Editing a nanobody against an Mth938-like protein

The target is a bacterial Mth938-like domain-containing protein: MRIDFYSFGEVVINGKKYTSDVIIFPNKVNSSWWRKEGHELNMEDIKGIIEAAPKVLIVGTGAFGYVEVKQEVKEFLKSNNIELIAEPTDKSCKLYNEKFQAEEQVIAALHLTC

The starting nanobody, numbered sequentially along its chain: EVQLLESGGGLVQPGGSLRLSCAASGRTSGIDNMAWFRQAPGKERELVSEIDSGGNTGYADSVKGRFTISRDNSKNTLYLQMNSLKPEDTAVYYCNAIVRAERRDYNYWGQGTLVTVSS

Computed backbone of the complex, before any changes:
Amino acid sequence: MRIDFYSFGEVVINGKKYTSDVIIFPNKVNSSWWRKEGHELNMEDIKGIIEAAPKVLIVGTGAFGYVEVKQEVKEFLKSNNIELIAEPTDKSCKLYNEKFQAEEQVIAALHLTC
Amino acid sequence: EVQLLESGGGLVQPGGSLRLSCAASGRTSGIDNMAWFRQAPGKERELVSEIDSGGNTGYADSVKGRFTISRDNSKNTLYLQMNSLKPEDTAVYYCNAIVRAERRDYNYWGQGTLVTVSS
């Protein structure tokens, strides 16, 4: 799945516009991704990602990077050999496309707003 | 639905100050984040500052140290104190609010208020 465009509050992926937070899997987009704590990434928020077992997880942490990846998540990813890249969402979109074009096993979890 | 109304724009000399306000009305109980954006003539709209429901703030590098965002949740009002204004701050300033409801984020915009910084 390729990111065609990102701006505050919206992302276009393979020609389809999304206005809520998303997880980009190799062959699908989860457009109903919801974190109970809006500015945190907790273990419960990554269950589907864990099952997909990517080599790289890119987390778009919002416009100013407010989403905090909790320590438990960082430790779990490290012990399962999943590289974590957590950056503001505009930078995360660029990094995702680079890794996707390089045919790496990458998943992106994107917070589209603040 | 939420309605946002900006005020406080105007003409000011370089080095001057302005305070912008944004009054939120309607179904405001779910407002999570509020932000200020600006759009200069011929440029894309850019994020200036944001504040979440817990009071955490963020600023664009171009305004850090000069602008201060705040909100009064009891009045559902967002503020932007703009000090040491420069000609490059000239833009239409827009209020933005994010409502988290029904397991979705809804994005609302105001009409904008014009700030002109000119000698």

Every structure and every effect on binding discussed here is predicted by computation rather than measured.

Q: Should we worry that T57→A, in the binder's CDR2, might wreck binding?

A: No, predicted binding stays about the same. Alanine removes a hydroxyl and a branch, but neither design can be placed reliably on the target, so there are no contacts to interpret. The starting design remains our template, the best so far, on which each mutant is built.

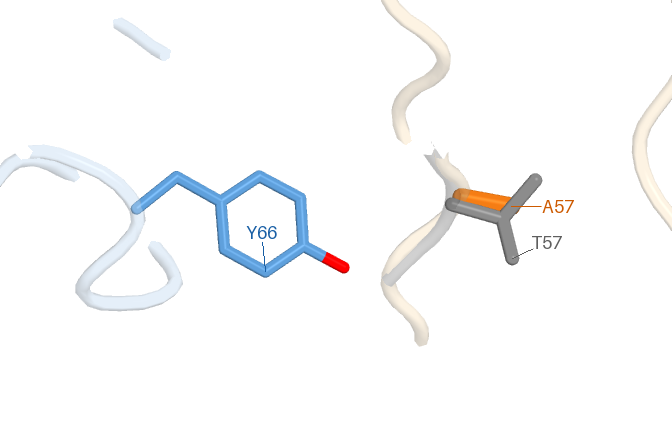
T57→A near target Y66, with the old side chain gray, the new one orange and target residues blue. Only one of the repeated predictions is pictured each time, with dashes for its possible hydrogen bonds; the discussion ignores those that don't recur across predictions.

Q: Is R104→Y, in CDR3, a gain, a loss or neutral for binding?

A: A predicted loss. A flexible, positive side chain becomes an aromatic one, but with both placements uncertain, the cause is unclear. We keep R104.

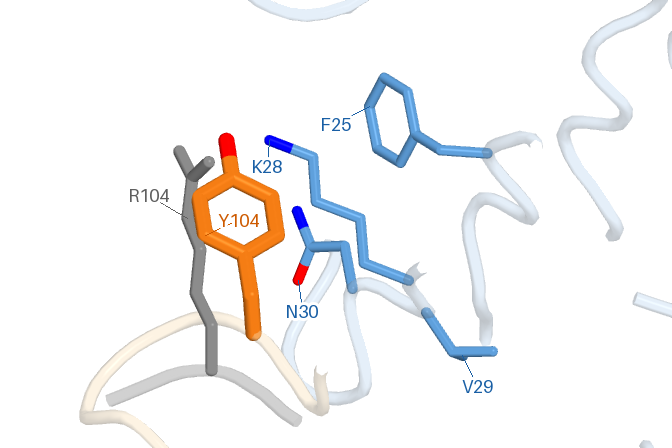
R104→Y with target F25, K28, V29 and N30, the old binder laid onto the new pose.

Q: Which way, if any, does binding move with A35→P + T57→V + R100→K + N107→A?

A: Downward: computed binding deteriorates. The edits span all three CDRs, and the binder still has no dependable position. Proline may strain the backbone at 35, but we cannot single it out. The template stands.

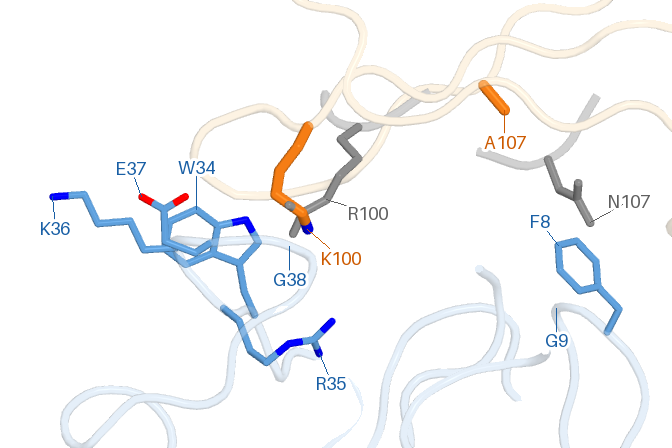
R100→K + N107→A with target F8, G9 and W34 through G38.

Q: Could Y59→W, in CDR2, spoil binding?

A: No, it is predicted to leave binding much as it is. One aromatic side chain replaces another, and the way the proteins meet remains unresolved. The edit is not kept.

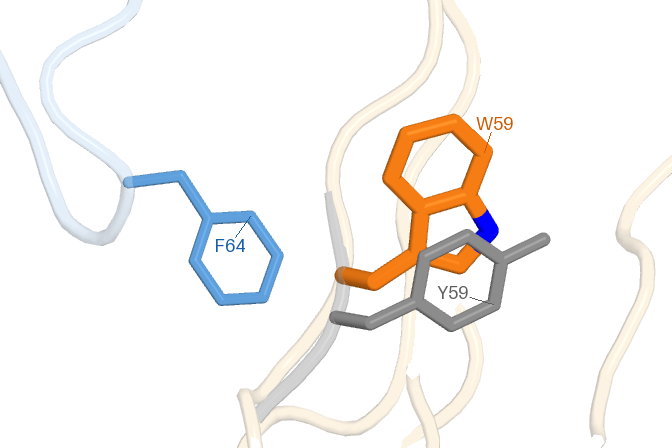
Y59→W beside target F64.

Q: How would you label R100→K alone, in CDR3: gain, loss or neutral?

A: Loss, by prediction. Lysine preserves the charge but lacks arginine's flat, hydrogen-bonding guanidinium group. That may matter, though we have no trustworthy contacts to confirm it. R100 stays.

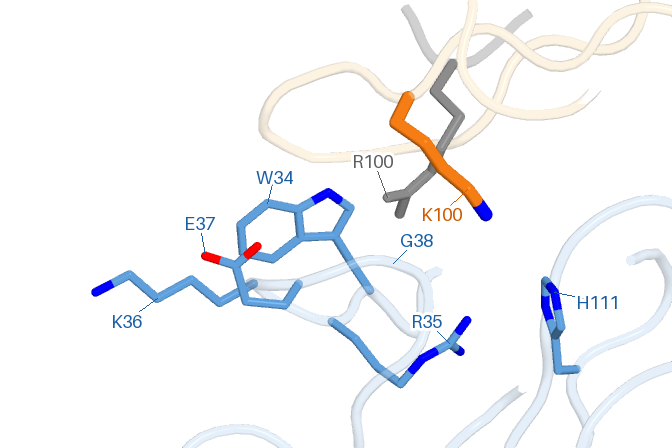
R100→K with target W34 through G38 and H111.

Q: For D52→I, in CDR2, what is the direction of any change?

A: Upward: modelled binding improves. The binder, previously hard to place, now settles with I52 against the target's H39 and Y66. A branched hydrocarbon plausibly suits these rings better than a carboxylate, which is costly to remove from water. This mutant becomes the template.

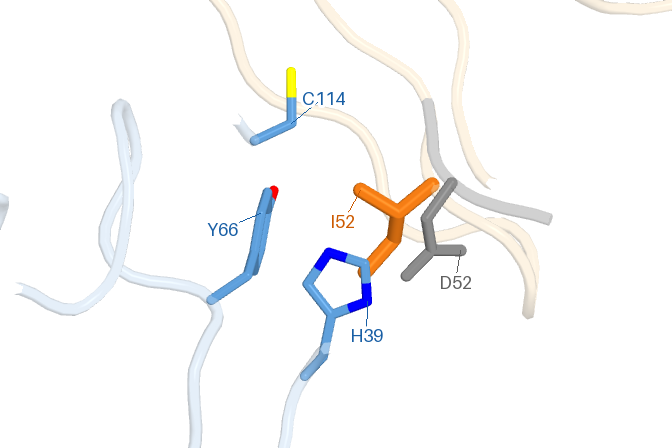
D52→I with target H39, Y66 and C114.

Q: Is there reason to fear N56→R + T57→A + E102→D + N107→T?

A: No, the set is expected to enhance binding. In CDR2, N56 rests against target Y66, and arginine keeps that contact while adding a hydrogen bond to the Y66 backbone. Binder position 57 bonds to Y66 through its own backbone both before and after.

In CDR3, position 102 has no lasting contact either way, and 107 gives up a glancing one with target F8. R56 is a plausible contributor, but this mutant cannot apportion credit. All four edits enter the template.

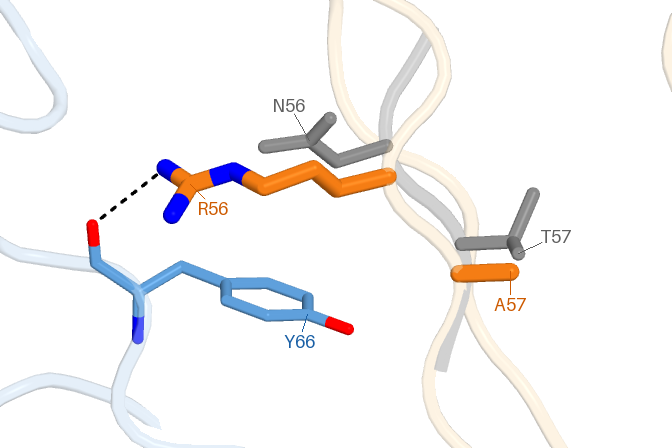
N56→R + T57→A beside target Y66.

Q: Gain, loss or neutral: where does Y59→S belong?

A: It is a computed gain. Tyrosine and serine both merely graze target F64, so the contacts do not explain the improvement. A large ring seems unnecessary at this edge of CDR2, and we carry S59 forward.

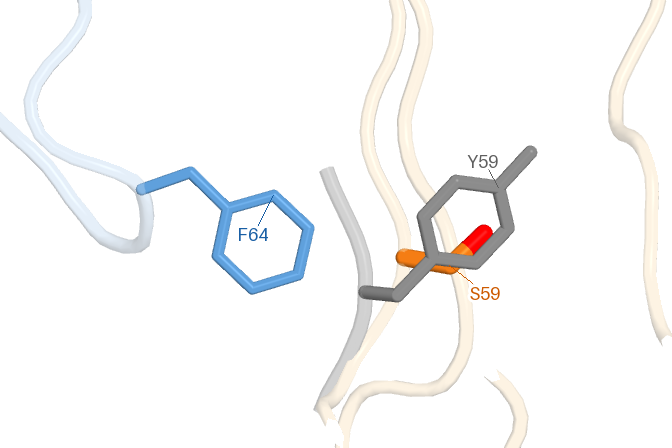
Y59→S beside target F64.

Q: Does binding rise, fall or hold with D32→M + G58→A + S59→V + R104→Y?

A: It is predicted to fall sharply. In CDR1, D32 only brushes target H39, whereas methionine lies against G38, H39 and C114. The binder's A58 keeps the backbone hydrogen bond to target Y66 and adds contact with F64. Binder positions 59 and 104 still just skim target F64 and W34, respectively.

Meanwhile, the binder's R100 loses its packing against target G38. Methionine may be competing for that space, but no edit is isolated here. We keep none of them.

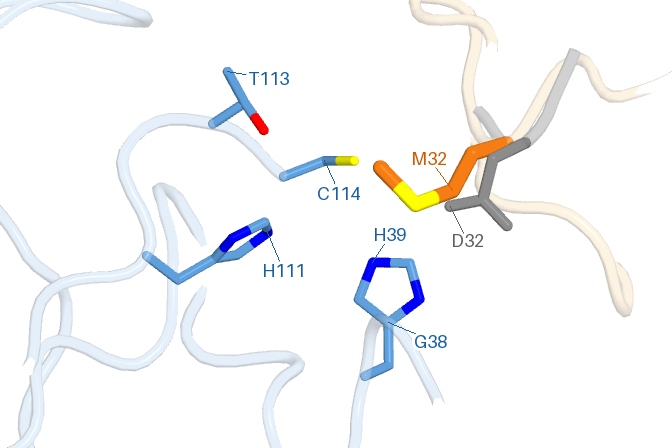
D32→M with target G38, H39, H111, T113 and C114.

Q: Should we be concerned about the reversal R56→N?

A: Yes, binding is predicted to worsen. In this comparison both residues simply lean on target Y66, and arginine's earlier hydrogen bond is not evident. Its longer side chain may cover the ring better or offer a cation–π attraction. This single edit shows that R56 contributes to the template, so it stays.

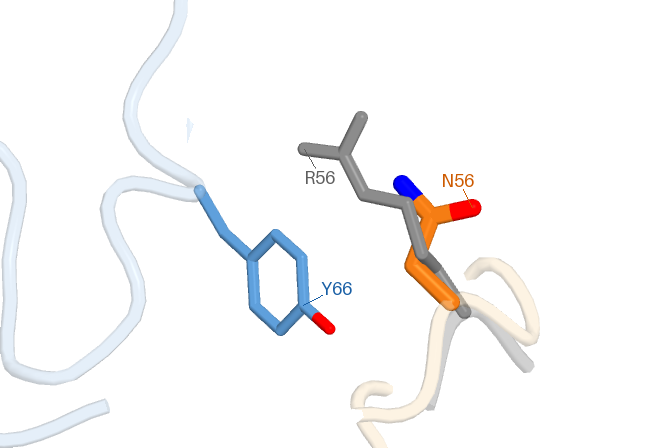
R56→N beside target Y66.

Q: Would you call R104→K a gain, a loss or neutral?

A: Neutral, as modelled. Either positive side chain makes only marginal contact with target W34, which suggests that little depends on the guanidinium here. The template is unchanged.

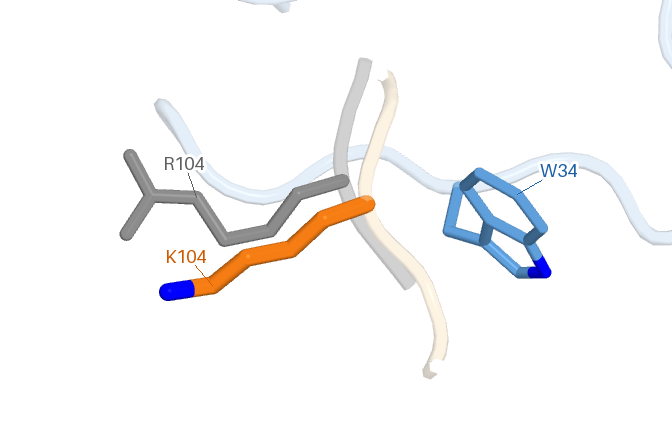
R104→K near target W34.

Q: In which direction, if either, does A35→S + I98→P + R100→P + D105→S take binding?

A: Far downward, in the prediction. In the template, A35 grazes target C114, and I98 sits against target T113. R100 lies along target W34 and G38 and hydrogen-bonds to the backbone of R35 and K36, while binder D105 is close to the like-charged target D21. None of the four replacements holds a steady contact.

The binder shifts, and its N33, F37 and L47 come away from target C114, F8 and F64, respectively. Its E50 gains contact with target F8 and hydrogen bonds to T113 and the C114 backbone, without making up the loss. Two prolines may well distort CDR3, though the edits cannot be separated. All are dropped.

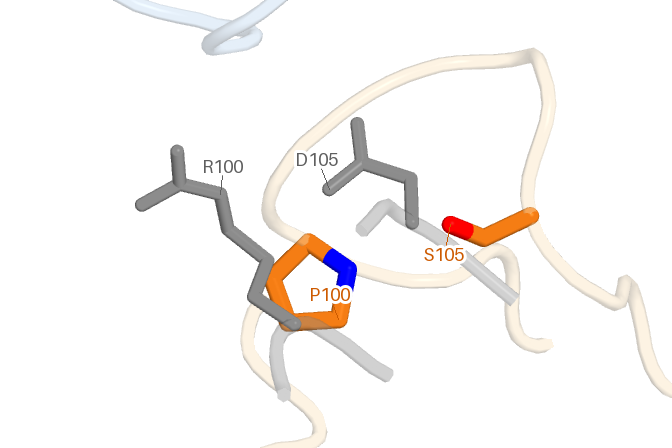
R100→P + D105→S, the old binder laid onto the new pose, with no target residue near enough to draw.

Q: Might E50→Y, in CDR2, damage binding?

A: Yes, computed binding weakens. Glutamate fits against target F64, Y66 and C114. Tyrosine keeps the two rings and hydrogen-bonds to Y66, but loses C114. Although binder I98 gains contact with target F8, the backbone hydrogen bonds from binder A57 and G58 to Y66 disappear. The bulkier residue probably upsets the fit of CDR2, and we retain E50.

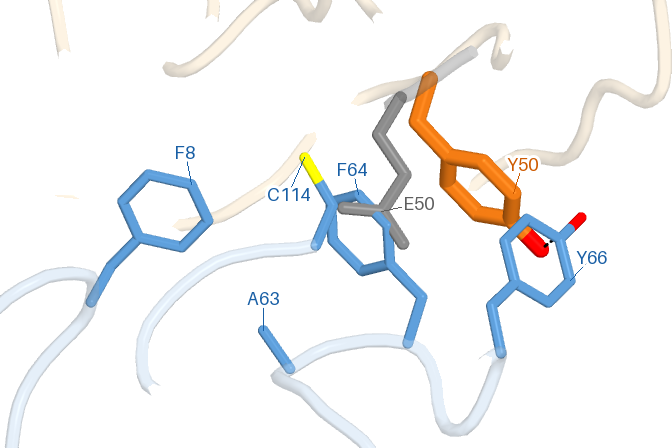
E50→Y with target F8, A63, F64, Y66 and C114.

Q: Which label fits N33→Y, in CDR1: gain, loss or neutral?

A: A large predicted loss. Asparagine touches target C114, and tyrosine reaches both C114 and F8, but the binder's E50 loses its own contact with C114. The ring may be too large for this space. It is not adopted.

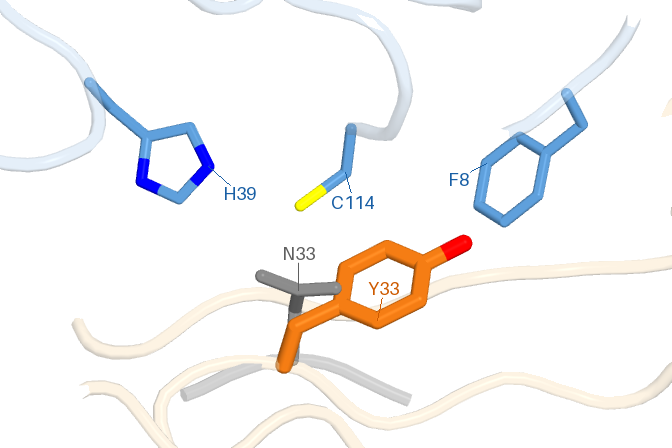
N33→Y with target F8, H39 and C114.

Q: For G58→S, in CDR2, does binding go up, down or nowhere?

A: Down: modelled binding deteriorates. Serine preserves glycine's backbone hydrogen bond to target Y66, adds a further bond to that residue and meets target F64. Those contacts do not account for a loss. Perhaps the close approach, or the backbone shape it requires, suits glycine best. G58 stays.

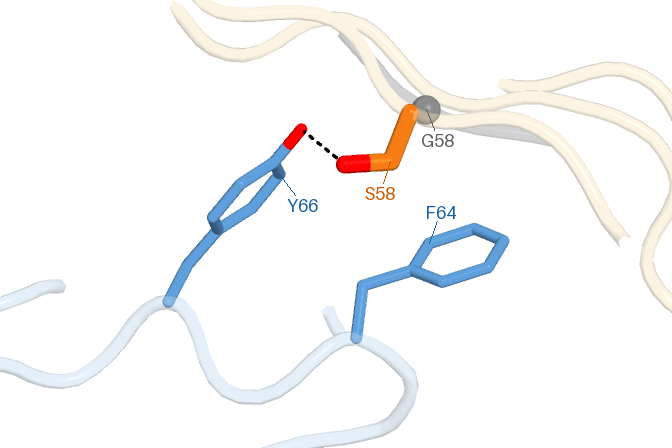
G58→S with target F64 and Y66.

Q: Need we worry about S53→G, also in CDR2?

A: No, predicted binding hardly changes. Serine's faint contact with target H39 vanishes with the side chain and apparently contributes little. We keep the template as it is.

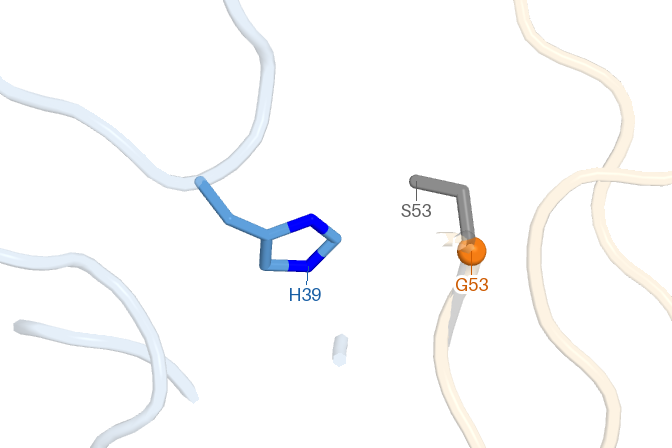
S53→G near target H39.

Q: Is D32→E + S59→L + I98→N + R104→Y a gain, a loss or neutral?

A: A large computed loss. In the template, D32, S59 and R104 lightly touch target H39, F64 and W34, respectively, and I98 rests on target T113. The mutant can no longer be placed with confidence. Making the hydrophobic I98 polar is a reasonable suspect, but the other edits could share the blame. None is retained.

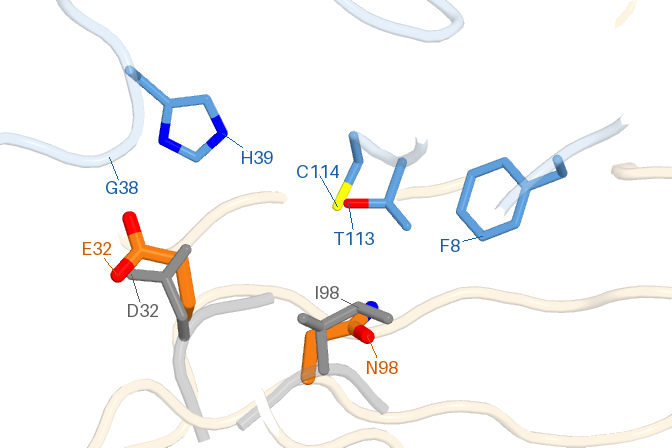
I98→N + D32→E with target F8, G38, H39, T113 and C114.

Q: What direction, if any, does binding take with N33→A?

A: Upward: predicted binding improves greatly. Alanine maintains asparagine's contact with target C114, and the neighboring binder residue D32 gains a hydrogen bond to target H39. Together with the tyrosine result, this suggests a tight space where a small, nonpolar side chain lets CDR1 settle. This mutant becomes the template.

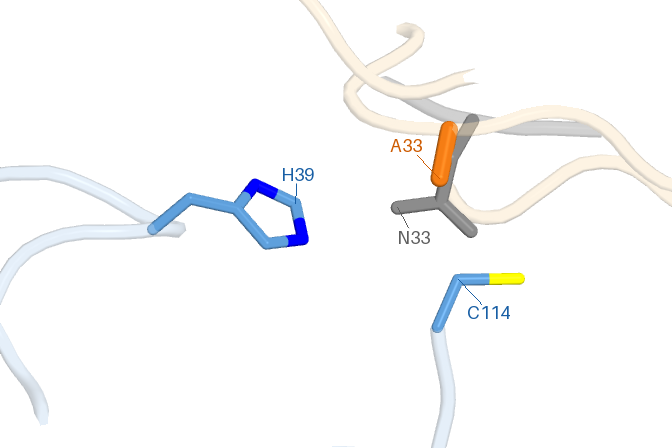
N33→A with target H39 and C114.

Q: Could R103→N, in CDR3, wreck binding?

A: No, binding is expected to stay about level. Arginine lies against target W34, and asparagine does too while adding a hydrogen bond to it. That bond may simply offset whatever the positive charge offers the ring. R103 remains.

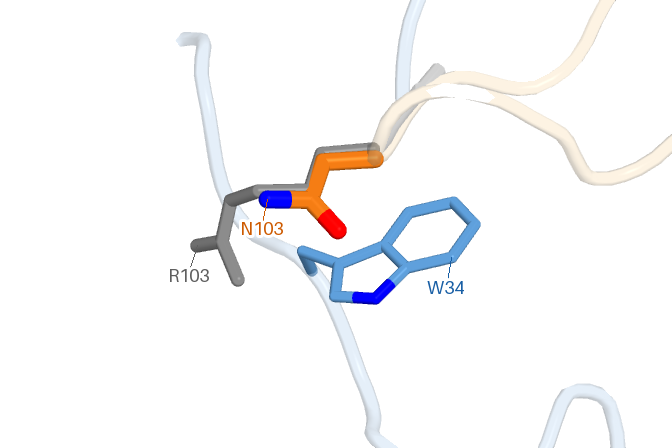
R103→N beside target W34.

The best design overall carries N33→A + D52→I + N56→R + T57→A + Y59→S + E102→D + N107→T. It has a confidently modelled interface and is predicted to bind far better than the starting nanobody.

Its sequence: EVQLLESGGGLVQPGGSLRLSCAASGRTSGIDAMAWFRQAPGKERELVSEIISGGRAGSADSVKGRFTISRDNSKNTLYLQMNSLKPEDTAVYYCNAIVRADRRDYTYWGQGTLVTVSS

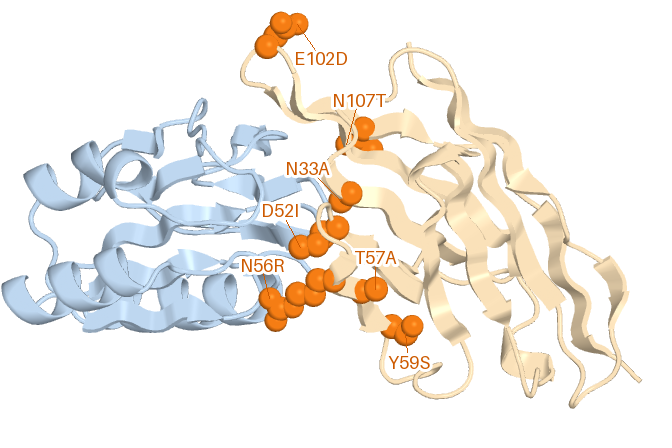
The whole final complex, with the target pale blue, the binder pale orange and side chains that differ from the start as orange spheres.

So what does this target want from a binder? Around its H39, F64 and Y66, the predictions favor a closely fitted CDR2. That means hydrophobic isoleucine at 52, arginine at 56 and glycine at 58, with the backbone of 57 and 58 hydrogen-bonding to target Y66. Binder E50 fits among target F64, Y66 and C114 and bonds to the F64 backbone, while serine is preferred to tyrosine at binder position 59. Beside target C114, the predictions favor a small alanine at binder position 33, with the adjacent D32 bonding to target H39.

In CDR3 they favor keeping I98 against target F8 and T113, and R100 along target W34 and G38, where it also bonds to the backbone of R35. The evidence for I98 comes only from contacts and combined edits. Binder position 103 meets target W34 about equally well as arginine or asparagine. The framework's F37 and L47 supply hydrophobic contact with target F8 and F64, though neither is varied. Binder D105 remains near the like-charged target D21, and the value of changing it alone is unknown.

The predictions argue against tyrosine's bulk at binder positions 33 and 50, serine at 58 and, less certainly, prolines at 98 and 100. Several mutants add contacts and still fare worse, so judge each new contact by what it may displace.